# Reading a mixed surface: a binder for a plant disease resistance protein

The target is a disease resistance protein from the lamiids, a large group of flowering plants, and the sequence used may be just one domain of it. The chosen site poses a chemical problem because it is so mixed. Exposed strands offer leucines next to lysines, acidic residues sit further along, and a loop near the end of the chain adds prolines, a tyrosine and another acid. A binder has to satisfy greasy, positive and negative patches at once.

Nothing here was tested in the lab: the structures and the effects on binding are all model predictions.

Target: MQGDPMSMLEKLPNLQKLKLGTCSFVWKEMACHATGFPQLRSLSLSSLGNLEKWVIEDGAMPNLSHLEIYECLQLQMIPDGIKFLGSLKKMNIVHMPEEFCARVHVNDDGREGIDFHKVIHVYPLLPSPYDHP

Starting design: SIKELEKELFKYMPPQDKDRRERIKRYLKSDTKKGKEYLKVYLKHLKKEKEDIENGFKNYGSGKSAVQGEKNIGKMIEIIEKLLEEVEEEEEKQ

Backbone model:
């Protein structure tokens, strides 16, 4: 598949559980468009080494309840569109850089969605040992 | 041995996991406590990934490697469990 595979996947009417795994997504940008993934309940982004930017439009994934981001080390920012995910109950942020994890604890100046309290489980990537001089 | 298990693990890891392979290598060489902690989290993630596949998550990738990916996950779980045991035994010798 050449382009962004999300445009096809997000139109699947009965997709409830999606995992984007280590061997699969080679693009630097991912977009979830309004009305996309209408029945998606659970999404996992696992070790997407090239992903740098993720955009979530208002109205995407209206029923998403569980989100996991695991070791996507080039992803620079949690998407602002997280605030649109009104059904989200649990978000796991595992082995992401501390800079990214700090952004999950965003200021509460009224930017809804980032302030959901249900469960945000954050396990930052530990500083790696080094053995260079 | 830890080094033999490390090499075996790397055979089953996806090629694009170069950073993860280097991280594991550095941990086990220089700081086995952090290496053990990292591997425990990675192991938990792999077990969840295997369960997700069995529980009907659609795995998007090449589409043609989902079965091979599941087999590799099983092997990695087995090897990491042995590796954690070896690291624990090495710590007890001190």

The starting binder is a small protein of 94 residues. Its helix 2 and helix 3 cover the acidic patch and the end loop, while its strand 1 pairs with the target's Lys17 and Lys19 through the backbone. This design is the first reference. Each step changes the current reference, and a variant replaces it only if it is predicted to bind better.

## Asn59Phe

What happens when Asn59, on the binder's strand 1, becomes phenylalanine? Predicted affinity increases, and the variant becomes the reference. Asn59 only grazes the target's Lys19, whereas Phe59 rests firmly against it. The likely reason is size: the larger side chain covers more of the lysine.

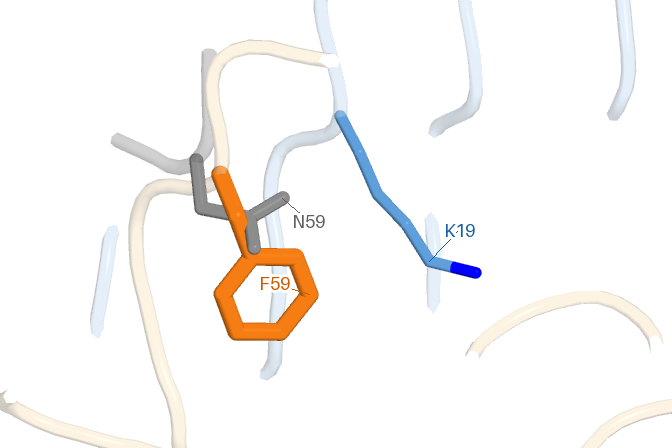
Close-up of Asn59Phe, with the old side chain in gray, the new one in orange and the target's Lys19 in blue. These views use one predicted model apiece and draw its polar contacts as dashes; the text counts only contacts that most of the models share.

## Phe57Trp

Phe57 sits in the loop just before strand 1. Does a larger aromatic, tryptophan, do better there? Predicted affinity stays about the same, so the reference is kept. Both side chains lie against the target's Lys17, Leu18, Lys19 and Ser42. Since both are big, flat and aromatic, they are probably interchangeable here.

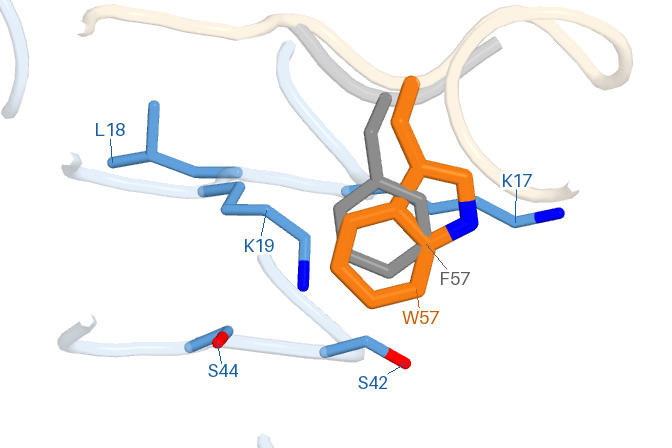
Close-up of Phe57Trp beside the target's Lys17, Leu18, Lys19, Ser42 and Ser44.

## Arg23Gln + Ser62Glu

Can helix 2 exchange Arg23 for glutamine while Ser62, in a loop, becomes glutamate? Predicted affinity decreases sharply, and the reference stays. Arg23 had packed against the target's Leu125, and Ser62 had lightly touched Thr22 and Cys23. With both mutations, the model cannot place the binder reliably. Glutamine is shorter than arginine and uncharged, which may matter, but the pair cannot be separated.

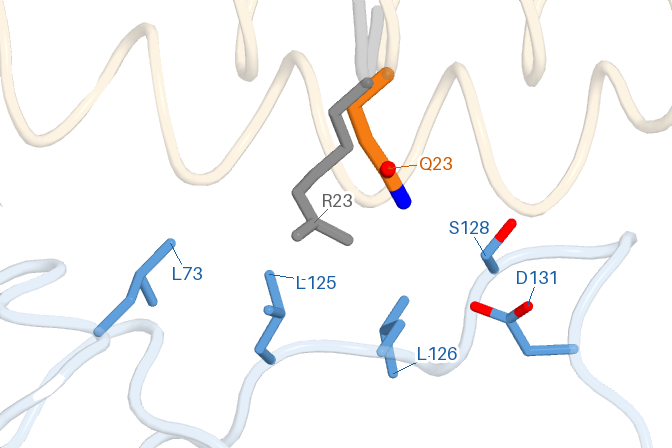
Close-up of Arg23Gln near the target's Leu73, Leu125, Leu126, Ser128 and Asp131.

## Tyr27Leu + Phe57Leu

What if two aromatics, Tyr27 on helix 2 and Phe57 in the loop, both become leucine? Predicted affinity decreases sharply, and the mutations are dropped. Tyr27 had hydrogen-bonded to the backbone of the target's Leu126 and packed on Ser128 and Pro129; Phe57 had covered Lys17 through Lys19 and Ser42. The variant has no trustworthy pose. Leucine has no polar group to replace tyrosine's hydrogen bond, though either mutation could be responsible.

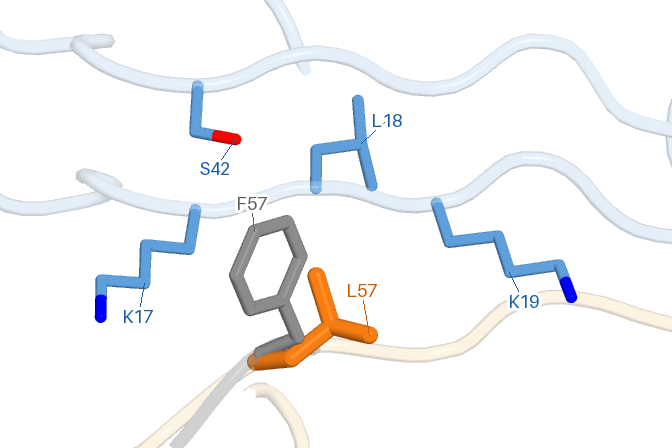
Close-up of Phe57Leu beside the target's Lys17, Leu18, Lys19 and Ser42.

## Arg20Lys

Is lysine an adequate stand-in for Arg20 on helix 2? Predicted affinity is essentially unchanged, and the reference keeps its arginine. Arg20 forms a hydrogen bond to the target's Ser47 and a salt bridge with Glu71. Lys20 loses the first and keeps the second, which suggests that the positive charge matters most.

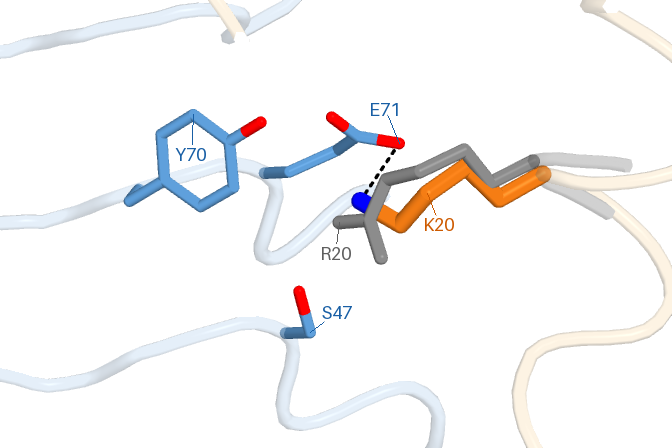
Close-up of Arg20Lys near the target's Ser47, Tyr70 and Glu71.

## Arg26Lys + Lys34Glu + Val41Ala + Lys58Phe

How does the binder take four mutations at once: Arg26Lys on helix 2, Lys34Glu and Val41Ala on helix 3, and Lys58Phe on strand 1? Predicted affinity decreases sharply, so none is carried forward. In the reference, Arg26 pairs with the target's Asp131 and packs on Tyr130, Lys34 hydrogen-bonds to the backbone of Pro127, Val41 packs on His95 and Tyr123, and Lys58 lies on Leu15. The model finds no dependable arrangement for the variant. Lys34Glu reverses a charge and is one plausible culprit among four.

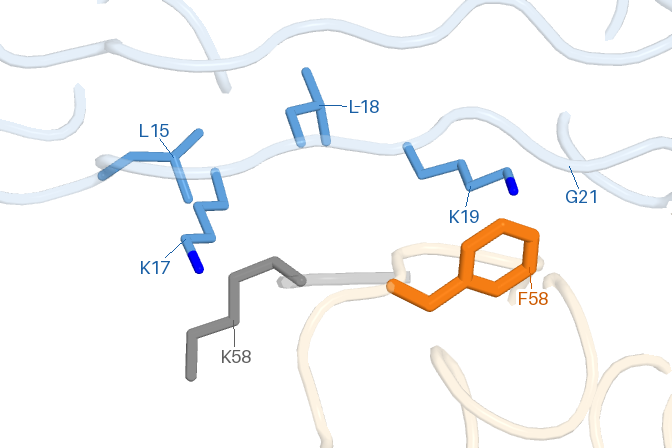
Close-up of Lys58Phe near the target's Leu15, Lys17, Leu18, Lys19 and Gly21.

## Tyr38Val

Can Tyr38, on helix 3, be trimmed to valine? Predicted affinity decreases sharply, and the tyrosine stays. It hydrogen-bonds to the target's Glu71 and packs on Glu71, His95 and Leu125. With valine, the predicted complex loses its definition. Valine is smaller and cannot make a side-chain hydrogen bond, which probably explains the loss. As the only mutation, it carries the blame alone.

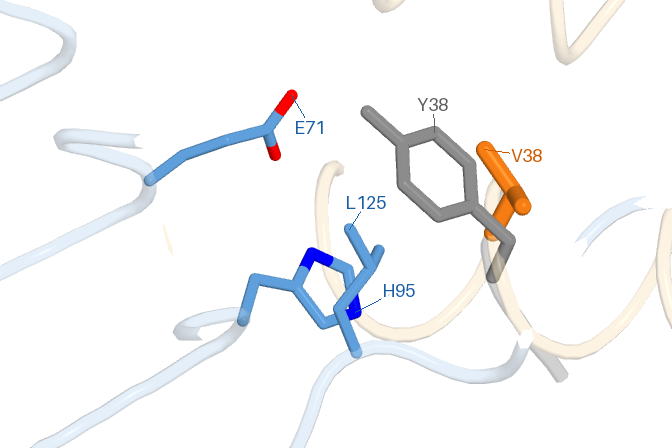
Tyr38Val, laid onto the reference's pose, near the target's Glu71, His95 and Leu125.

## Asp52Tyr

Asp52, also on helix 3, lies near the edge of the interface. Would tyrosine serve better? Predicted affinity decreases sharply, and the reference is unchanged. Asp52 barely reaches the target's Lys19, yet the variant has no reliable pose. Losing a negative charge near a lysine may contribute, but so slight a contact does not fully explain so large a drop.

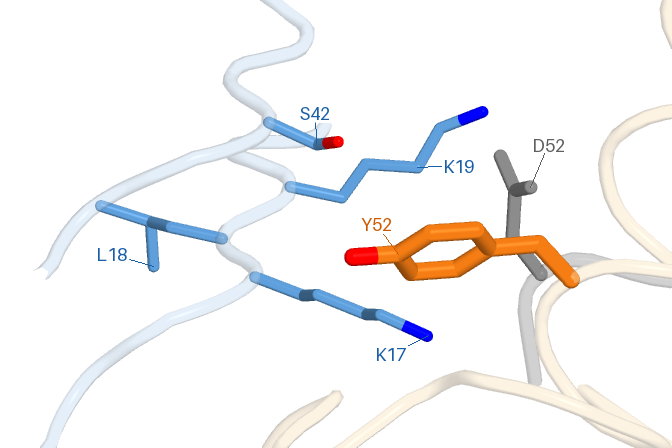
Asp52Tyr, laid onto the reference's pose, near the target's Lys17, Leu18, Lys19 and Ser42.

## Tyr27Asn + Lys58Glu + Tyr60Asp + Ser62Asn

What if Tyr27 on helix 2 becomes asparagine, strand 1 takes Lys58Glu and Tyr60Asp, and loop residue Ser62 also becomes asparagine? Predicted affinity decreases sharply, and all four are set aside. Tyr60 had packed on the target's Leu9, Leu18 and Leu20, while its backbone paired with Lys19 and Gly21. The variant's placement is too uncertain to read contacts from. Putting a charged aspartate among leucines is a likely problem, but the other three mutations may share the blame.

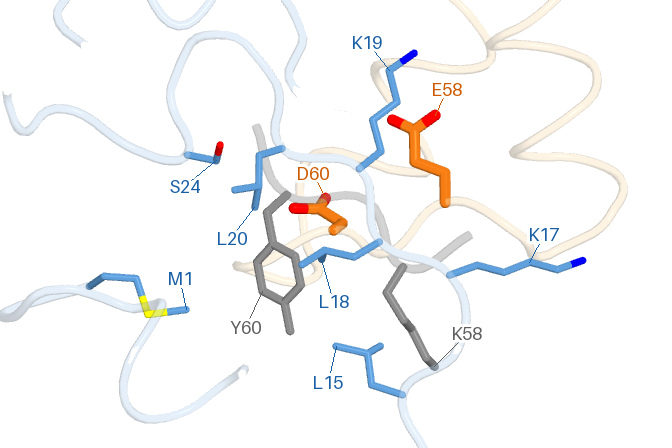
Tyr60Asp and Lys58Glu, laid onto the reference's pose, near the target's Met1, Leu15, Lys17, Leu18, Lys19, Leu20 and Ser24.

## Glu49Thr

Glu49, on helix 3, faces the target's lysine-bearing strand. What does the smaller, neutral threonine do there? Predicted affinity increases, and the variant becomes the reference. Glu49 had packed on Lys19 and hydrogen-bonded to Ser46; Thr49 gives up Ser46 but both packs on Lys19 and hydrogen-bonds to it. These contacts do not clearly explain the gain, since an acid would also be expected to suit a lysine.

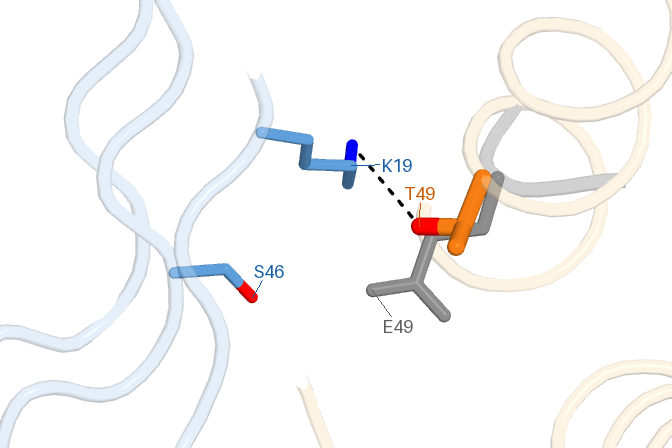
Close-up of Glu49Thr beside the target's Lys19 and Ser46.

## Phe57Leu + Gly61Arg

Can the loop residue Phe57 become leucine if Gly61, in the loop after strand 1, becomes arginine? Predicted affinity decreases sharply, and the reference holds. Leu57 still touches the target's Lys17, Leu18 and Lys19 but loses Ser42, while Arg61 merely brushes Thr22 and Ser24. Elsewhere, Val41 loses its packing on Tyr123, and Asn55 a backbone hydrogen bond to Lys17. Leucine's smaller, non-aromatic side chain may cover this patch less well, though Gly61Arg could be equally at fault.

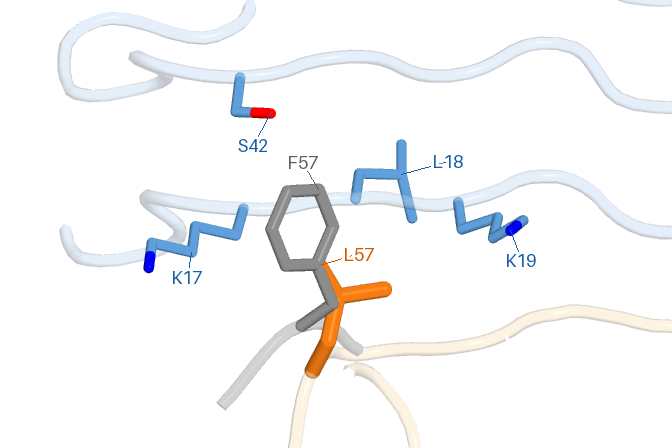
Close-up of Phe57Leu beside the target's Lys17, Leu18, Lys19 and Ser42.

## Gln16Gly + Arg20Lys + Ser30Tyr + Phe57Trp

What do four mutations do together: Gln16Gly in a loop, Arg20Lys and Ser30Tyr on helix 2, and Phe57Trp in the loop before strand 1? Predicted affinity increases, and all four enter the reference. Tyr30 now packs on the target's Tyr130, where Ser30 had only skimmed Pro129. Gly16 touches less than Gln16 did, but neighboring Pro15 and Asp17 gain contacts with Cys23 and Thr22. Lys20 and Trp57 hold the same partners as their predecessors. The new aromatic contact may help, but no variant isolates it.

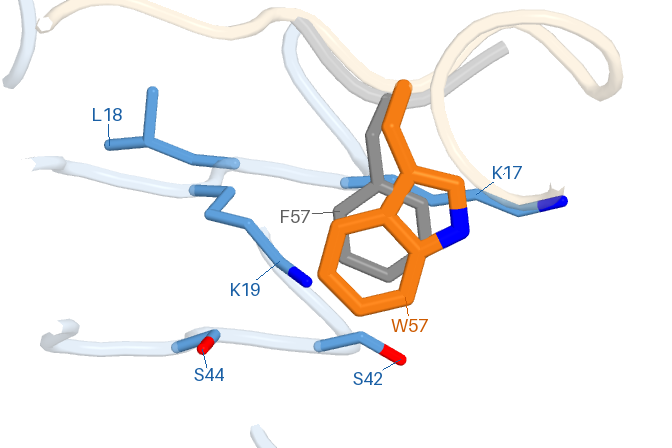
Close-up of Phe57Trp beside the target's Lys17, Leu18, Lys19, Ser42 and Ser44.

## Lys20Arg + Tyr27Arg

What if helix 2 gets its arginine back at position 20 and gains another in place of Tyr27? Predicted affinity increases, and both mutations join the reference. Arg20 keeps Lys20's hydrogen bond to the target's Ser47 and salt bridge with Glu71. Arg27 keeps Tyr27's hydrogen bond to the backbone of Leu126 and its contact with Ser128, and adds a salt bridge with Asp131. That added charge pairing is a reasonable explanation, though the two mutations were not separated.

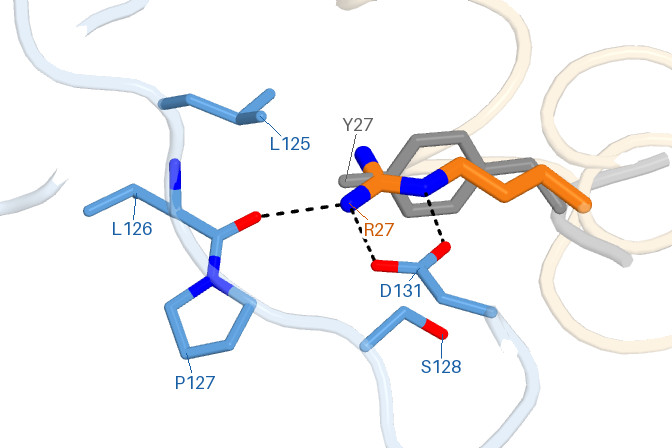
Close-up of Tyr27Arg near the target's Leu125, Leu126, Pro127, Ser128 and Asp131.

## Pro14Asn + Arg27Ser + Val41Met + Trp57Asn

Can the binder absorb Pro14Asn and Trp57Asn in its loops, Arg27Ser on helix 2 and Val41Met on helix 3? Predicted affinity decreases sharply, and the reference remains. Pro14 had packed on the target's Thr22, Arg27 had paired with Asp131, Val41 had packed on His95 and Tyr123, and Trp57 had covered the Lys17 to Lys19 stretch. No convincing pose survives. Losing both a charge and a large aromatic may be too much, but the shares are unknown.

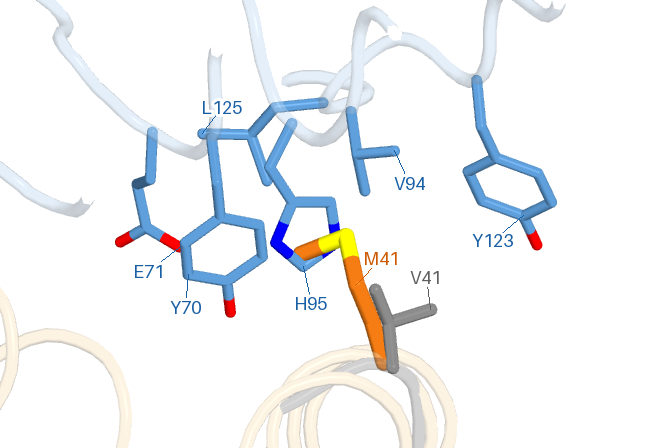
Val41Met, laid onto the reference's pose, near the target's Tyr70, Glu71, Val94, His95, Tyr123 and Leu125.

## Arg20Tyr + Tyr42His

Could an aromatic replace Arg20 on helix 2 while Tyr42, on helix 3, becomes histidine? Predicted affinity decreases, and the reference is kept. His42 gains a hydrogen bond to the target's Tyr70 and packs on it, but Tyr20 scarcely meets Glu71 and loses the link to Ser47. Tyrosine brings no positive charge for Glu71, which probably outweighs the gain at Tyr70.

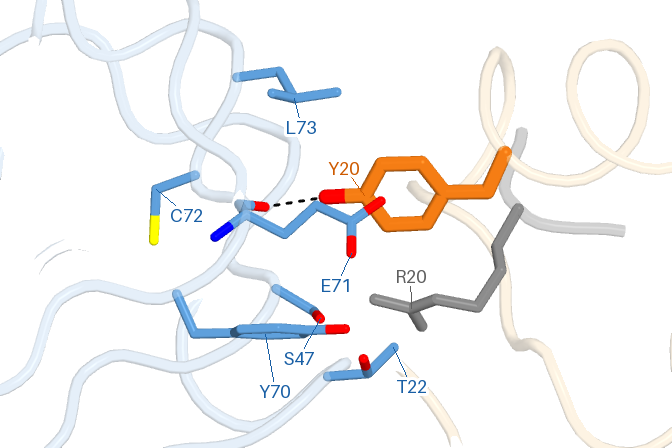
Close-up of Arg20Tyr near the target's Thr22, Ser47, Tyr70, Glu71, Cys72 and Leu73.

## Arg20Tyr + Arg26Asn

And if Arg20Tyr is paired instead with Arg26Asn, also on helix 2? Predicted affinity decreases sharply, and neither mutation is kept. Besides Arg20's contacts with Ser47 and Glu71, this puts at risk Arg26's hydrogen bond to the backbone of the target's Tyr130 and its packing on Tyr130 and Pro133. The model no longer settles on a binding mode. Two positive charges vanish together, a plausible cause.

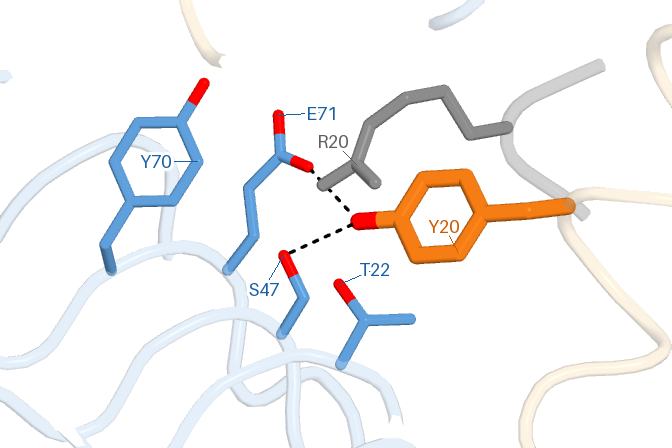
Close-up of Arg20Tyr near the target's Thr22, Ser47, Tyr70 and Glu71.

## Pro15Met + Arg23Tyr

What if loop residue Pro15 becomes methionine and Arg23, on helix 2, becomes tyrosine? Predicted affinity decreases, and the reference stands. Met15 loses Pro15's contact with the target's Cys23. Tyr23 gains packing on Leu125 and Pro129 and hydrogen bonds to the backbone of Leu126 and Pro127, but gives up Arg23's salt bridges with Glu71 and Asp131. Arg27 also loses its salt bridge with Asp131. The lost charge pairing probably costs more than the new contacts return.

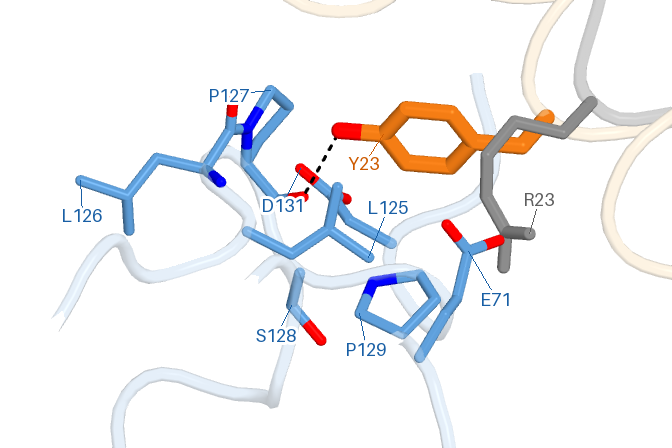
Close-up of Arg23Tyr near the target's Glu71, Leu125, Leu126, Pro127, Ser128, Pro129 and Asp131.

## Arg23Lys + Arg26Trp + Val41Ile + Lys48Arg

How do Arg23Lys and Arg26Trp on helix 2 fare alongside Val41Ile and Lys48Arg on helix 3? Predicted affinity decreases sharply, and the reference is unchanged. Arg48 gains a salt bridge with the target's Glu68. Against that, Lys23 hardly touches Glu71 and Asp131, Trp26 keeps Pro133 but loses Tyr130, and Ile41 loses Tyr123. Weaker charge pairing on helix 2 is a likely factor, not an isolated one.

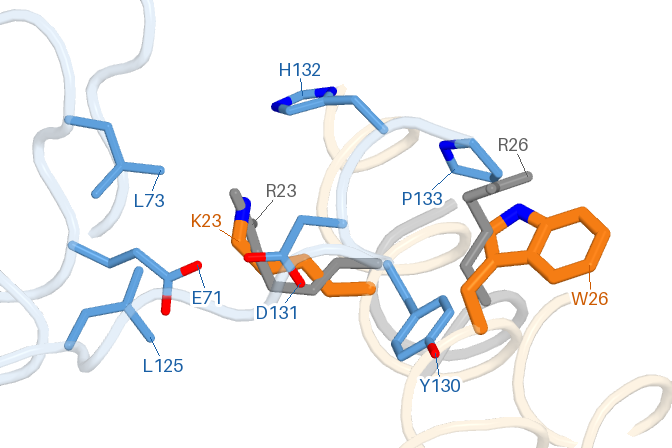
Close-up of Arg26Trp and Arg23Lys near the target's Glu71, Leu73, Leu125, Tyr130, Asp131, His132 and Pro133.

## The best design

The overall best is the reference formed at Lys20Arg + Tyr27Arg. It differs from the start by Gln16Gly, Tyr27Arg, Ser30Tyr, Glu49Thr, Phe57Trp and Asn59Phe, and its predicted affinity is far higher.

Final design: SIKELEKELFKYMPPGDKDRRERIKRRLKYDTKKGKEYLKVYLKHLKKTKEDIENGWKFYGSGKSAVQGEKNIGKMIEIIEKLLEEVEEEEEKQ

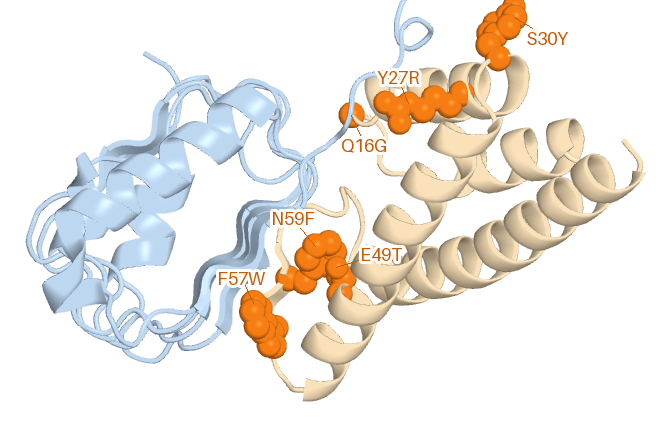
The whole final complex, with the target in pale blue, the binder in pale orange and the side chains that differ from the start as orange spheres.

## What this target wants from a binder

Near the target's Glu71 and Asp131, the predictions favor positive side chains on helix 2. Position 20 accepts arginine or lysine, but tyrosine appears only in losing pairs. Arginine is the safest choice at 23 and 26, where every substitution came in a losing combination, and at 27 it arrived with a gain. Tyr38 on helix 3 has the firmest support, because changing it to valine was costly on its own.

Along the target's Lys17 to Lys19 strand, the predictions favor broad aromatics: phenylalanine or tryptophan at 57, and phenylalanine rather than asparagine at 59. Leucine and asparagine at 57 look risky, although they were never tried alone. Tyr60 suits the neighboring leucines, and aspartate there is best avoided. On helix 3, threonine is preferred to glutamate at 49, and Asp52 is worth keeping; in the final model it forms a salt bridge with Lys19.

Other positions call for more caution. Val41 fits between His95 and Tyr123, and alanine, methionine and isoleucine there all came with losses, but always in company. Tyr30 is promising against Tyr130, with the same caveat. Overall, the predictions favor matching each patch in kind, and they warn against giving up helix 2's positive charges for new contacts nearby.